Nanobody mutations against a Bacillaceae recombinase family protein

Target, possibly a single domain of the protein: MIGIYVRSANKDDGQMKKQLNECYKLIKNEPVKEYVDIGEKGFQNNFPVAFQELNVDIGKGLIKKVICHSPDRISRNKTDIQMFVLHCQRNGVDLQFVDGTNVMMLL

Starting nanobody: QVQLVETGGGLVQAGGSLRLSCAASGNNISDYIMGWFRQAPGKQRELVAAIVDAGRILYADSVKGRFTISRDNTKGSVYLQMNSLKPEDTAVYYCAAMEDLFRLFNWDYWGRGTQVTVSS

Structure prediction before any mutation:
Amino acid sequence: MIGIYVRSANKDDGQMKKQLNECYKLIKNEPVKEYVDIGEKGFQNNFPVAFQELNVDIGKGLIKKVICHSPDRISRNKTDIQMFVLHCQRNGVDLQFVDGTNVMMLL
Amino acid sequence: QVQLVETGGGLVQAGGSLRLSCAASGNNISDYIMGWFRQAPGKQRELVAAIVDAGRILYADSVKGRFTISRDNTKGSVYLQMNSLKPEDTAVYYCAAMEDLFRLFNWDYWGRGTQVTVSS
Repeated sequence: MIGIYVRSANKDDGQMKKQLNECYKLIKNEPVKEYVDIGEKGFQNNFPVAFQELNVDIGKGLIKKVICHSPDRISRNKTDIQMFVLHCQRNGVDLQFVDGTNVMMLL
Repeated sequence: QVQLVETGGGLVQAGGSLRLSCAASGNNISDYIMGWFRQAPGKQRELVAAIVDAGRILYADSVKGRFTISRDNTKGSVYLQMNSLKPEDTAVYYCAAMEDLFRLFNWDYWGRGTQVTVSS
């Protein structure tokens, strides 16, 4: 199953929908689960709720590939992004960014 | 149900070295992700180094090549060797543990911290 992760600071459906559409362009006839974090509500309890669910599902072996628009949708902090990349690698999950960022260059 | 205690902090001159130790008690931490954080006055706490597993270690760019994290699972201890210390390394250093990476950004256990002061 492919996981799409989307994060937006505002409640405007336009930004969320644009990220989703761009991620879907990389997918052909495969099952997808969407993980969407929007607004401050996703951060009030320490970490984004959908991102935590994605990490749990990765650890359970449910996700084989993650597509996200860009590394800054994961975090503004480089070491946080690196920890997520390692989590994917440890679980055999292919991580791909729509913006073309090379995952190997993040490490 | 893990308690972490840091030792080895102190005052050191620039260019010097310190070795921090983190002793764990309670549950066995052999499979935990272990890390060192630091917090300078007026700044947010930042990850300095982490051991995810035997082959996966992270360092913050500011310390890469100067600091080395290691662990001794038989003693339940984690270490941070800090070489070529700079005044900007002055901070309280915290040992932290995470039971599993699915808790990313949510470290479960924290030590009380140890002060490192690097004088010029």

The site combined a helical surface (including Phe51, Gln52, Asn55, Val56 and Gly59), a second helical stretch between Lys78 and Arg90, and a loop bearing Asn45, Asn46 and Phe47. The nanobody's CDR2 lay against the second stretch, while CDR3 reached across both. Numbering is sequential along each chain and follows no antibody scheme. All structures and binding effects here were computed, not measured, and may be mistaken.

The first round tried R56H in CDR2, where Arg56 had touched the target's Leu86 and Arg90. Versus the starting design, it was predicted to bind about equally well and was not kept. His56 touched only Leu86, suggesting that the Arg90 contact added little.

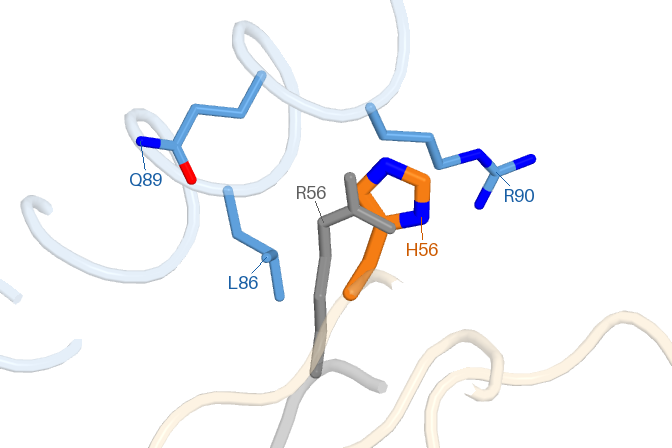
R56H near target Leu86 and Arg90, with the old side chain gray, the new one orange and target residues blue. In every panel, a dashed line is a polar contact in that particular model; the discussion ignores those that don't recur across predictions.

Round two combined V52D, L58Y and N106D. Val52 had rested on target Met83, Leu58 on Gln82 and Leu86, and CDR3's Asn106 on Phe47. The predicted interaction lost a great deal of strength, and the variant could not be placed reliably. Putting charges against nonpolar surface may have been costly.

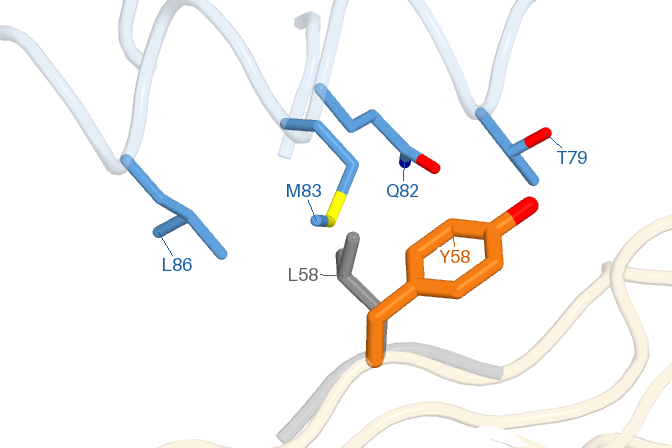
L58Y laid onto the earlier pose, near target Gln82, Met83 and Leu86.

Round three paired R56K and L58I, replacing CDR2 residues that shared target Leu86. Here predicted binding held roughly steady, and the working design stayed unchanged. Lys56 kept Leu86 but lost Arg90, while Ile58 added Thr79 and Met83, apparently to little net effect.

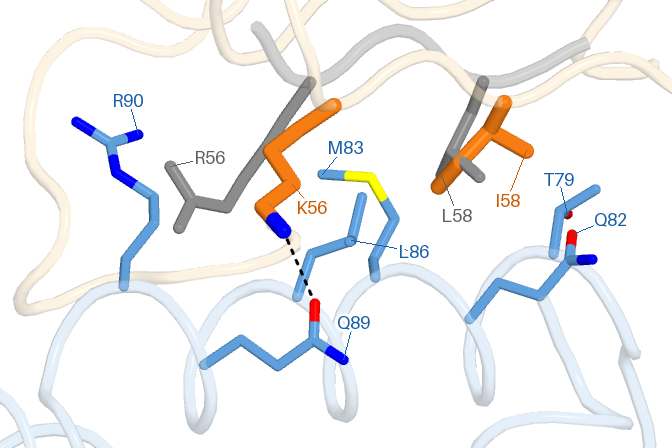
L58I and R56K near target Thr79, Gln82, Met83 and Leu86.

Round four made M98L and F102R in CDR3. Met98 had no lasting target contact, and Phe102 had lain against Asn55 and Val56. Predicted binding improved, and both joined the working design. Leu98 grazed Met83, while Arg102 kept the old contacts and hydrogen-bonded to the Gly59 backbone. The backbone of framework Leu47 also gained a hydrogen bond to target Thr79. Arginine's long, polar-tipped side chain may have suited this spot, though neither mutation was tested alone.

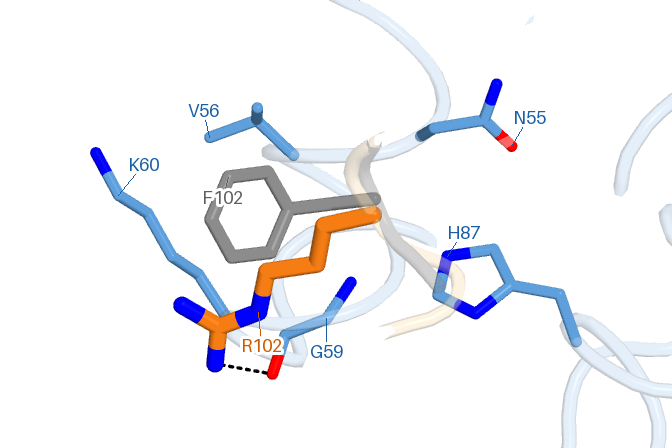
F102R near target Asn55, Val56 and Gly59.

Round five tried L101P, where Leu101 had touched target Leu86, His87 and Arg90, with R102F, reverting the residue bonded to Gly59. Versus the working design, the pair was predicted to bind far worse, and no dependable pose emerged. Since phenylalanine had been tolerated earlier, proline distorting CDR3 was the likelier cause.

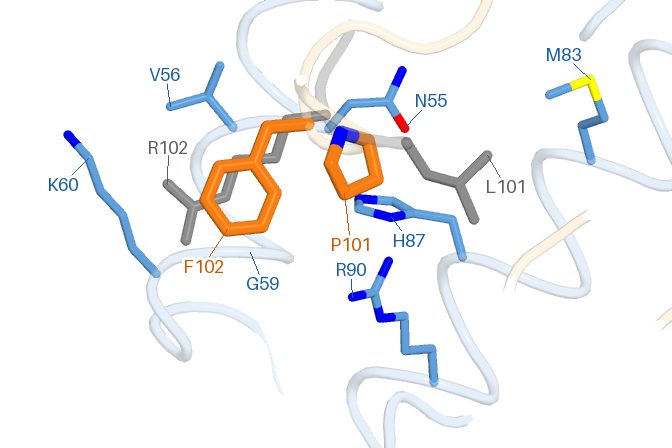
R102F and L101P near target Asn55, Gly59 and His87.

Round six combined L58I, F105G and N106D. Leu58 had contacted target Gln82, Met83 and Leu86, Phe105 had covered Phe51 and Asp80, and Asn106 had met Phe47. The modelled interaction lost strength. Ile58 added Thr79 and the Gly105 backbone bonded to Asn46, but Asp106 held no steady contact. The hydrogen bonds to Thr79 and Gly59 disappeared, perhaps because the binder had shifted.

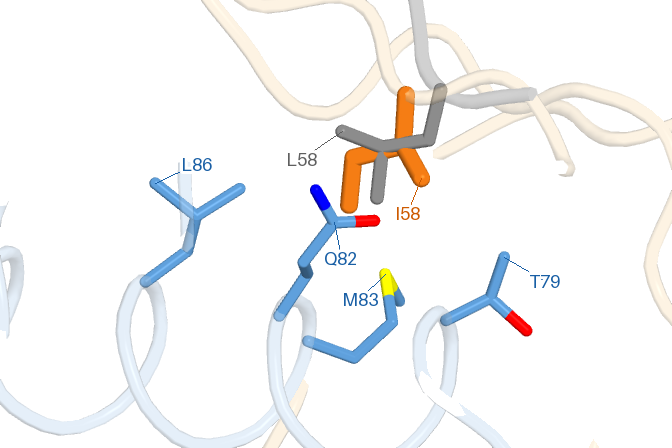
L58I near target Thr79, Gln82, Met83 and Leu86.

Round seven made F105G alone, removing the ring from target Phe51 and Asp80. Here the mutation raised predicted binding and was carried forward. The Gly105 backbone hydrogen-bonded to Gln52 and the Leu104 backbone to Asn55, while Arg102 gained His87 and lost its Gly59 bond. Glycine probably let CDR3 settle with its main chain against these polar side chains. This pointed to the other mutations, or their combination with it, for the previous loss.

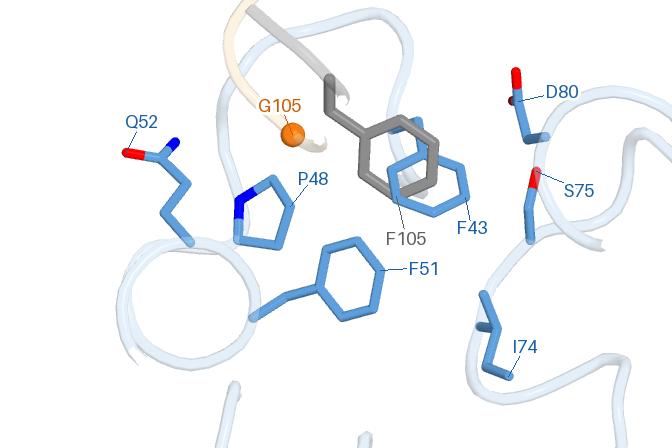
F105G near target Phe51, Gln52 and Asp80.

Round eight tried L58H, G105H and N106S. Leu58 had touched target Gln82, Gly105 had bonded to Gln52, and Asn106 had brushed it. Predicted binding worsened sharply, leaving the pose uncertain. Histidine may have crowded the backbone approach at 105, but the causes could not be separated.

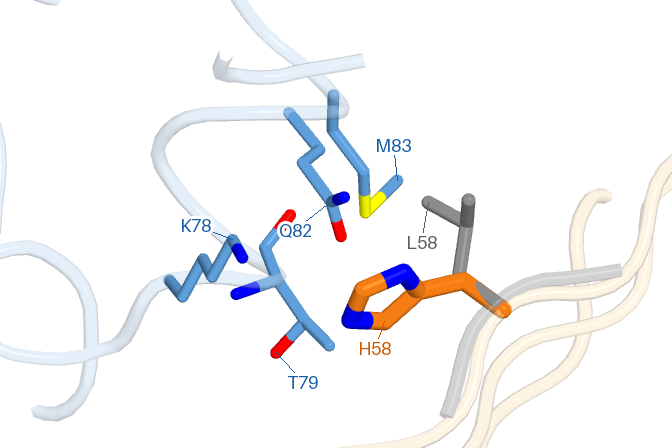
L58H laid onto the earlier pose, near target Thr79, Gln82 and Met83.

Round nine combined L58S, L101Y and G105K, at residues contacting target Gln82, the Met83–Leu86–His87 patch and Gln52, respectively. Versus the working design, the variant was expected to bind far worse and had no trustworthy placement. Losing two leucines and the glycine plausibly harmed both packing and loop shape.

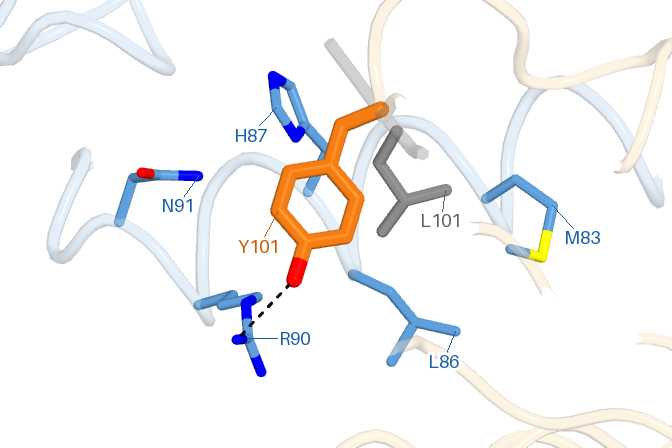
L101Y near target Met83, Leu86 and His87.

Round ten paired R56K with N106D, where Arg56 had touched target Leu86 and Asn106 had skimmed Gln52. The predicted interaction lost much of its strength. Lys56 kept Leu86 and Asp106 met Phe47, while Leu101 stopped packing on Met83, and Leu104 on Asn55. Lysine had seemed harmless before, so suspicion fell on aspartate, which had accompanied a loss each time.

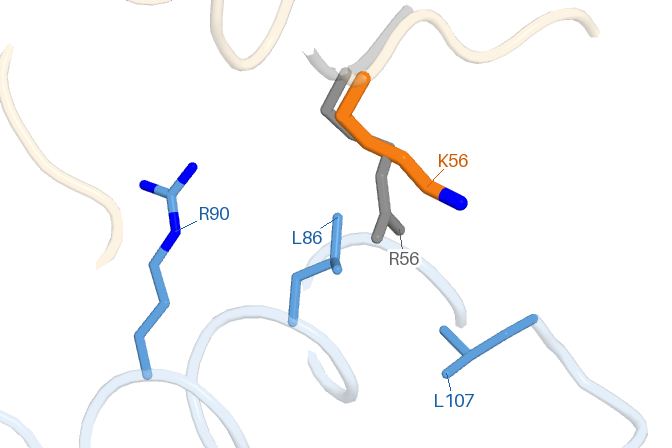
R56K near target Leu86 and Arg90.

Round eleven made D53E, L104F and W107I. Asp53 had formed a salt bridge with target Arg90, Leu104 had sat against Asn55, Met83 and Phe84, and Trp107 against Met83. Here predicted binding fell steeply, with no reliable pose. Each mutation kept the broad chemistry but changed size, hinting that shape mattered.

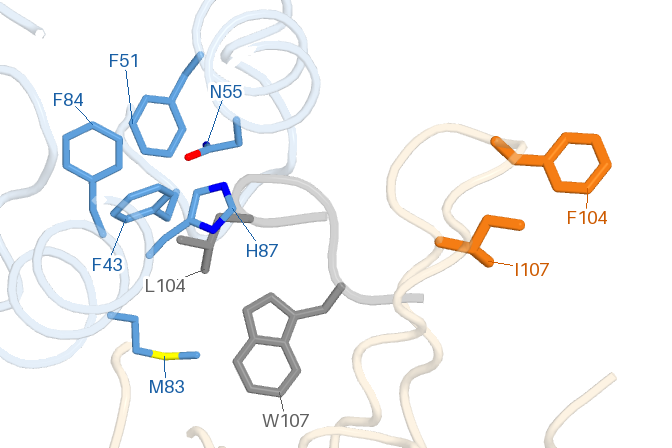
L104F and W107I laid onto the earlier pose, near target Asn55, Met83 and Phe84.

Round twelve tried L58M, L101G and L104M, replacing leucines that had touched target Gln82, His87 and Phe84, respectively, among others. Computed binding worsened greatly, and the complex could not be modelled with confidence. Glycine removed the side chain at 101, and the flexible methionines may have packed less well.

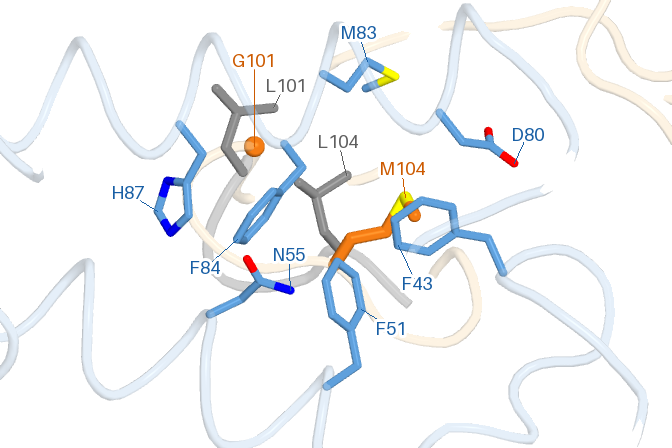
L104M and L101G laid onto the earlier pose, near target Met83, Phe84 and His87.

Round thirteen combined N28G, R56K and L58I. CDR1's Asn28 had no steady contact, Arg56 had touched target Leu86, and Leu58 had touched Gln82. Versus the working design, the variant was predicted to bind better, and all three were kept. Gly28 remained without contacts, Lys56 kept Leu86, and Ile58 added Thr79 and Met83. The binder's Leu47 and Val52 also closed onto Met83, as Ile33 and Leu101 left it. The CDR2 pair had been neutral earlier, so the gain may have depended on the altered CDR3 or on Gly28.

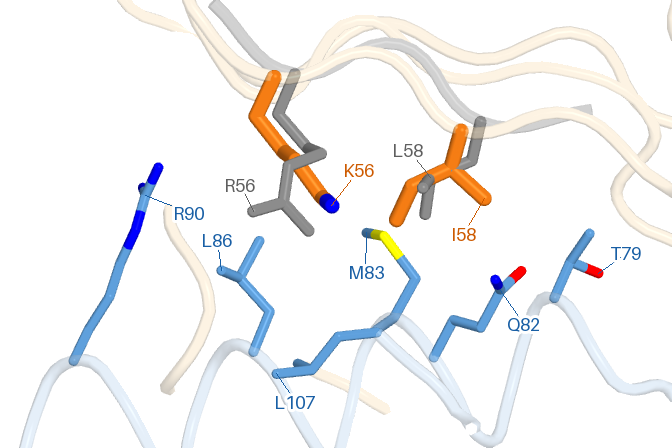
L58I and R56K near target Thr79, Gln82, Met83 and Leu86.

Round fourteen paired G105H and N106I. The Gly105 backbone had by then bonded to both Gln52 and the Phe47 backbone of the target, while Asn106 lightly touched Asn46 and Gln52. The modelled interaction weakened severely, and no convincing pose was found. The added bulk probably obstructed that close approach.

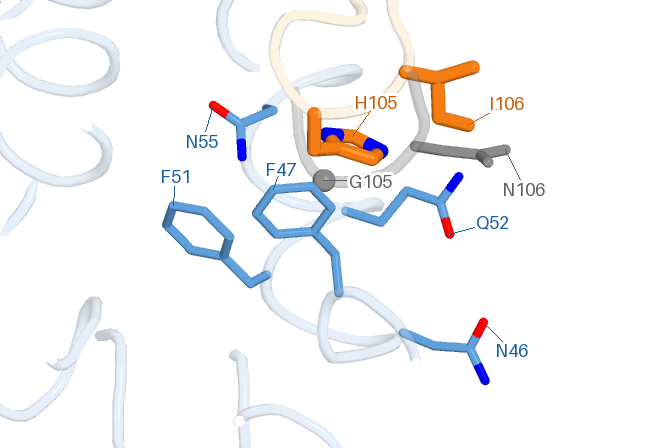
G105H and N106I near target Asn46, Phe47 and Gln52.

Round fifteen made L104W and G105F. Leu104 had contacted target Asn55, Met83 and His87, and Gly105 had bonded to Phe47 and Gln52. Here the pair lowered predicted binding greatly. Trp104 spread onto Phe47, Phe51, Asp80 and Phe84, and Phe105 lay against Phe47, Gln52 and Asn55. Yet the backbone bonds from 105 and Leu47 vanished, suggesting that broader contact came at the expense of fit.

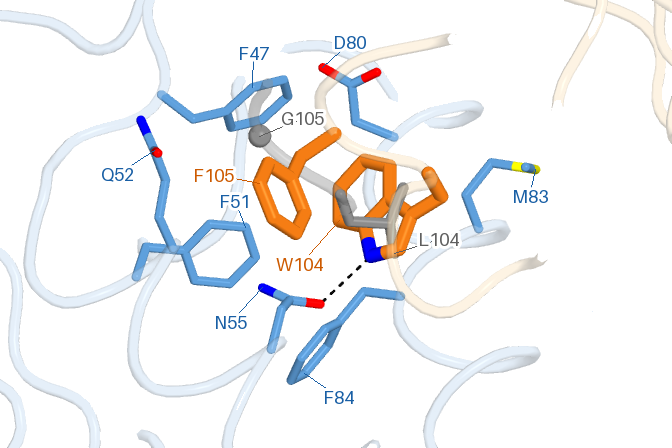
L104W and G105F near target Phe47, Phe51, Gln52 and Asn55.

Round sixteen combined K56F, R102V and G105Q. Lys56 had touched target Leu86, Arg102 had reached Gly59 and His87, and Gly105 had bonded to Phe47 and Gln52. Predicted binding became much worse. Phe56 added Arg90, Val102 lay on Asn55 and Val56, and Gln105 bonded to Asp80. The binder's Leu47, Leu104 and position 105 lost their backbone bonds, and its Lys64 approached target Lys78, so poorer seating and charge repulsion may both have contributed.

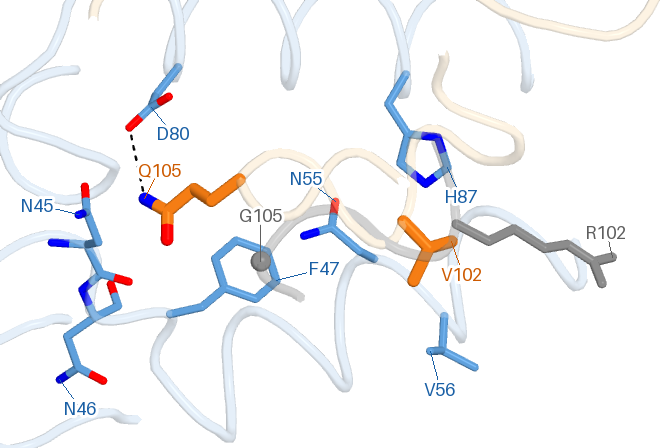
R102V and G105Q near target Phe47, Asn55, Val56 and Asp80.

Round seventeen tried K56R and L101I, where Lys56 had touched target Leu86, and Leu101 both Leu86 and His87. Versus the working design, the pair was predicted to bind far worse, with no secure pose. Arginine had served at 56 before, making isoleucine's branching near the backbone the likelier problem.

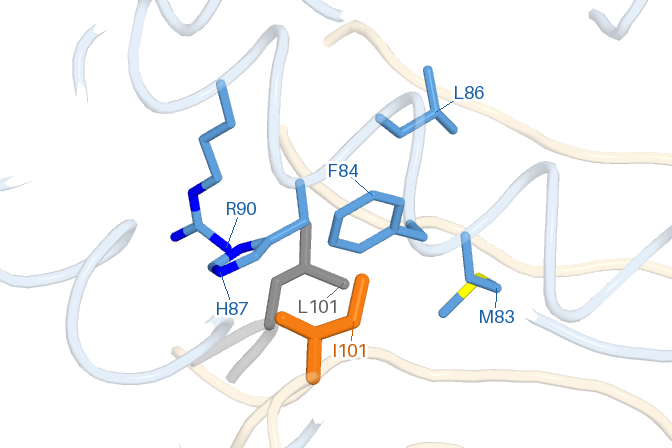
L101I near target Met83, Leu86 and His87.

The best design came from round thirteen and carried N28G, R56K, L58I, M98L, F102R and F105G. It had a confidently modelled interface and was predicted to bind far better than the start.

Final nanobody: QVQLVETGGGLVQAGGSLRLSCAASGNGISDYIMGWFRQAPGKQRELVAAIVDAGKIIYADSVKGRFTISRDNTKGSVYLQMNSLKPEDTAVYYCAALEDLRRLGNWDYWGRGTQVTVSS

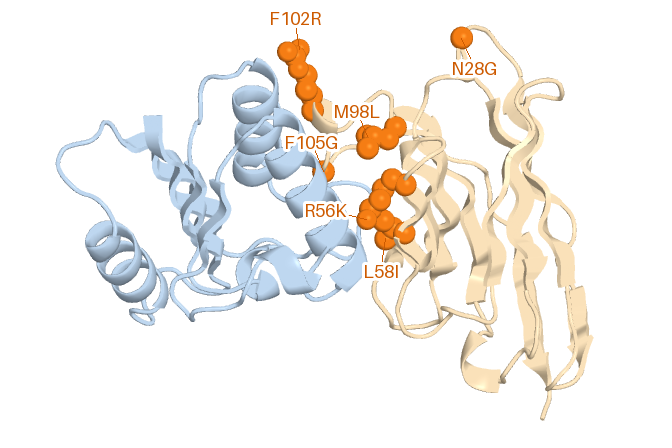
The final complex, with the target pale blue, the binder pale orange and side chains differing from the start as orange spheres.

Overall, the predictions favored nonpolar cover for the target's Met83, Leu86 and His87, supplied by the binder's Leu47, Val52, Ile58, Leu101, Leu104 and Trp107. The acidic Asp53 and Asp61 paired with target Arg90 and Lys78. Position 56 tolerated arginine, lysine or histidine, and the preferred designs had a long arginine at 102. The clearest preference was glycine at 105, with the CDR3 backbone bonding to target Phe47, Gln52 and Asn55. The predictions disfavored restoring a side chain at 105, replacing Leu101 or Leu104, and placing aspartate at 106, although each of those warnings came from variants with several mutations.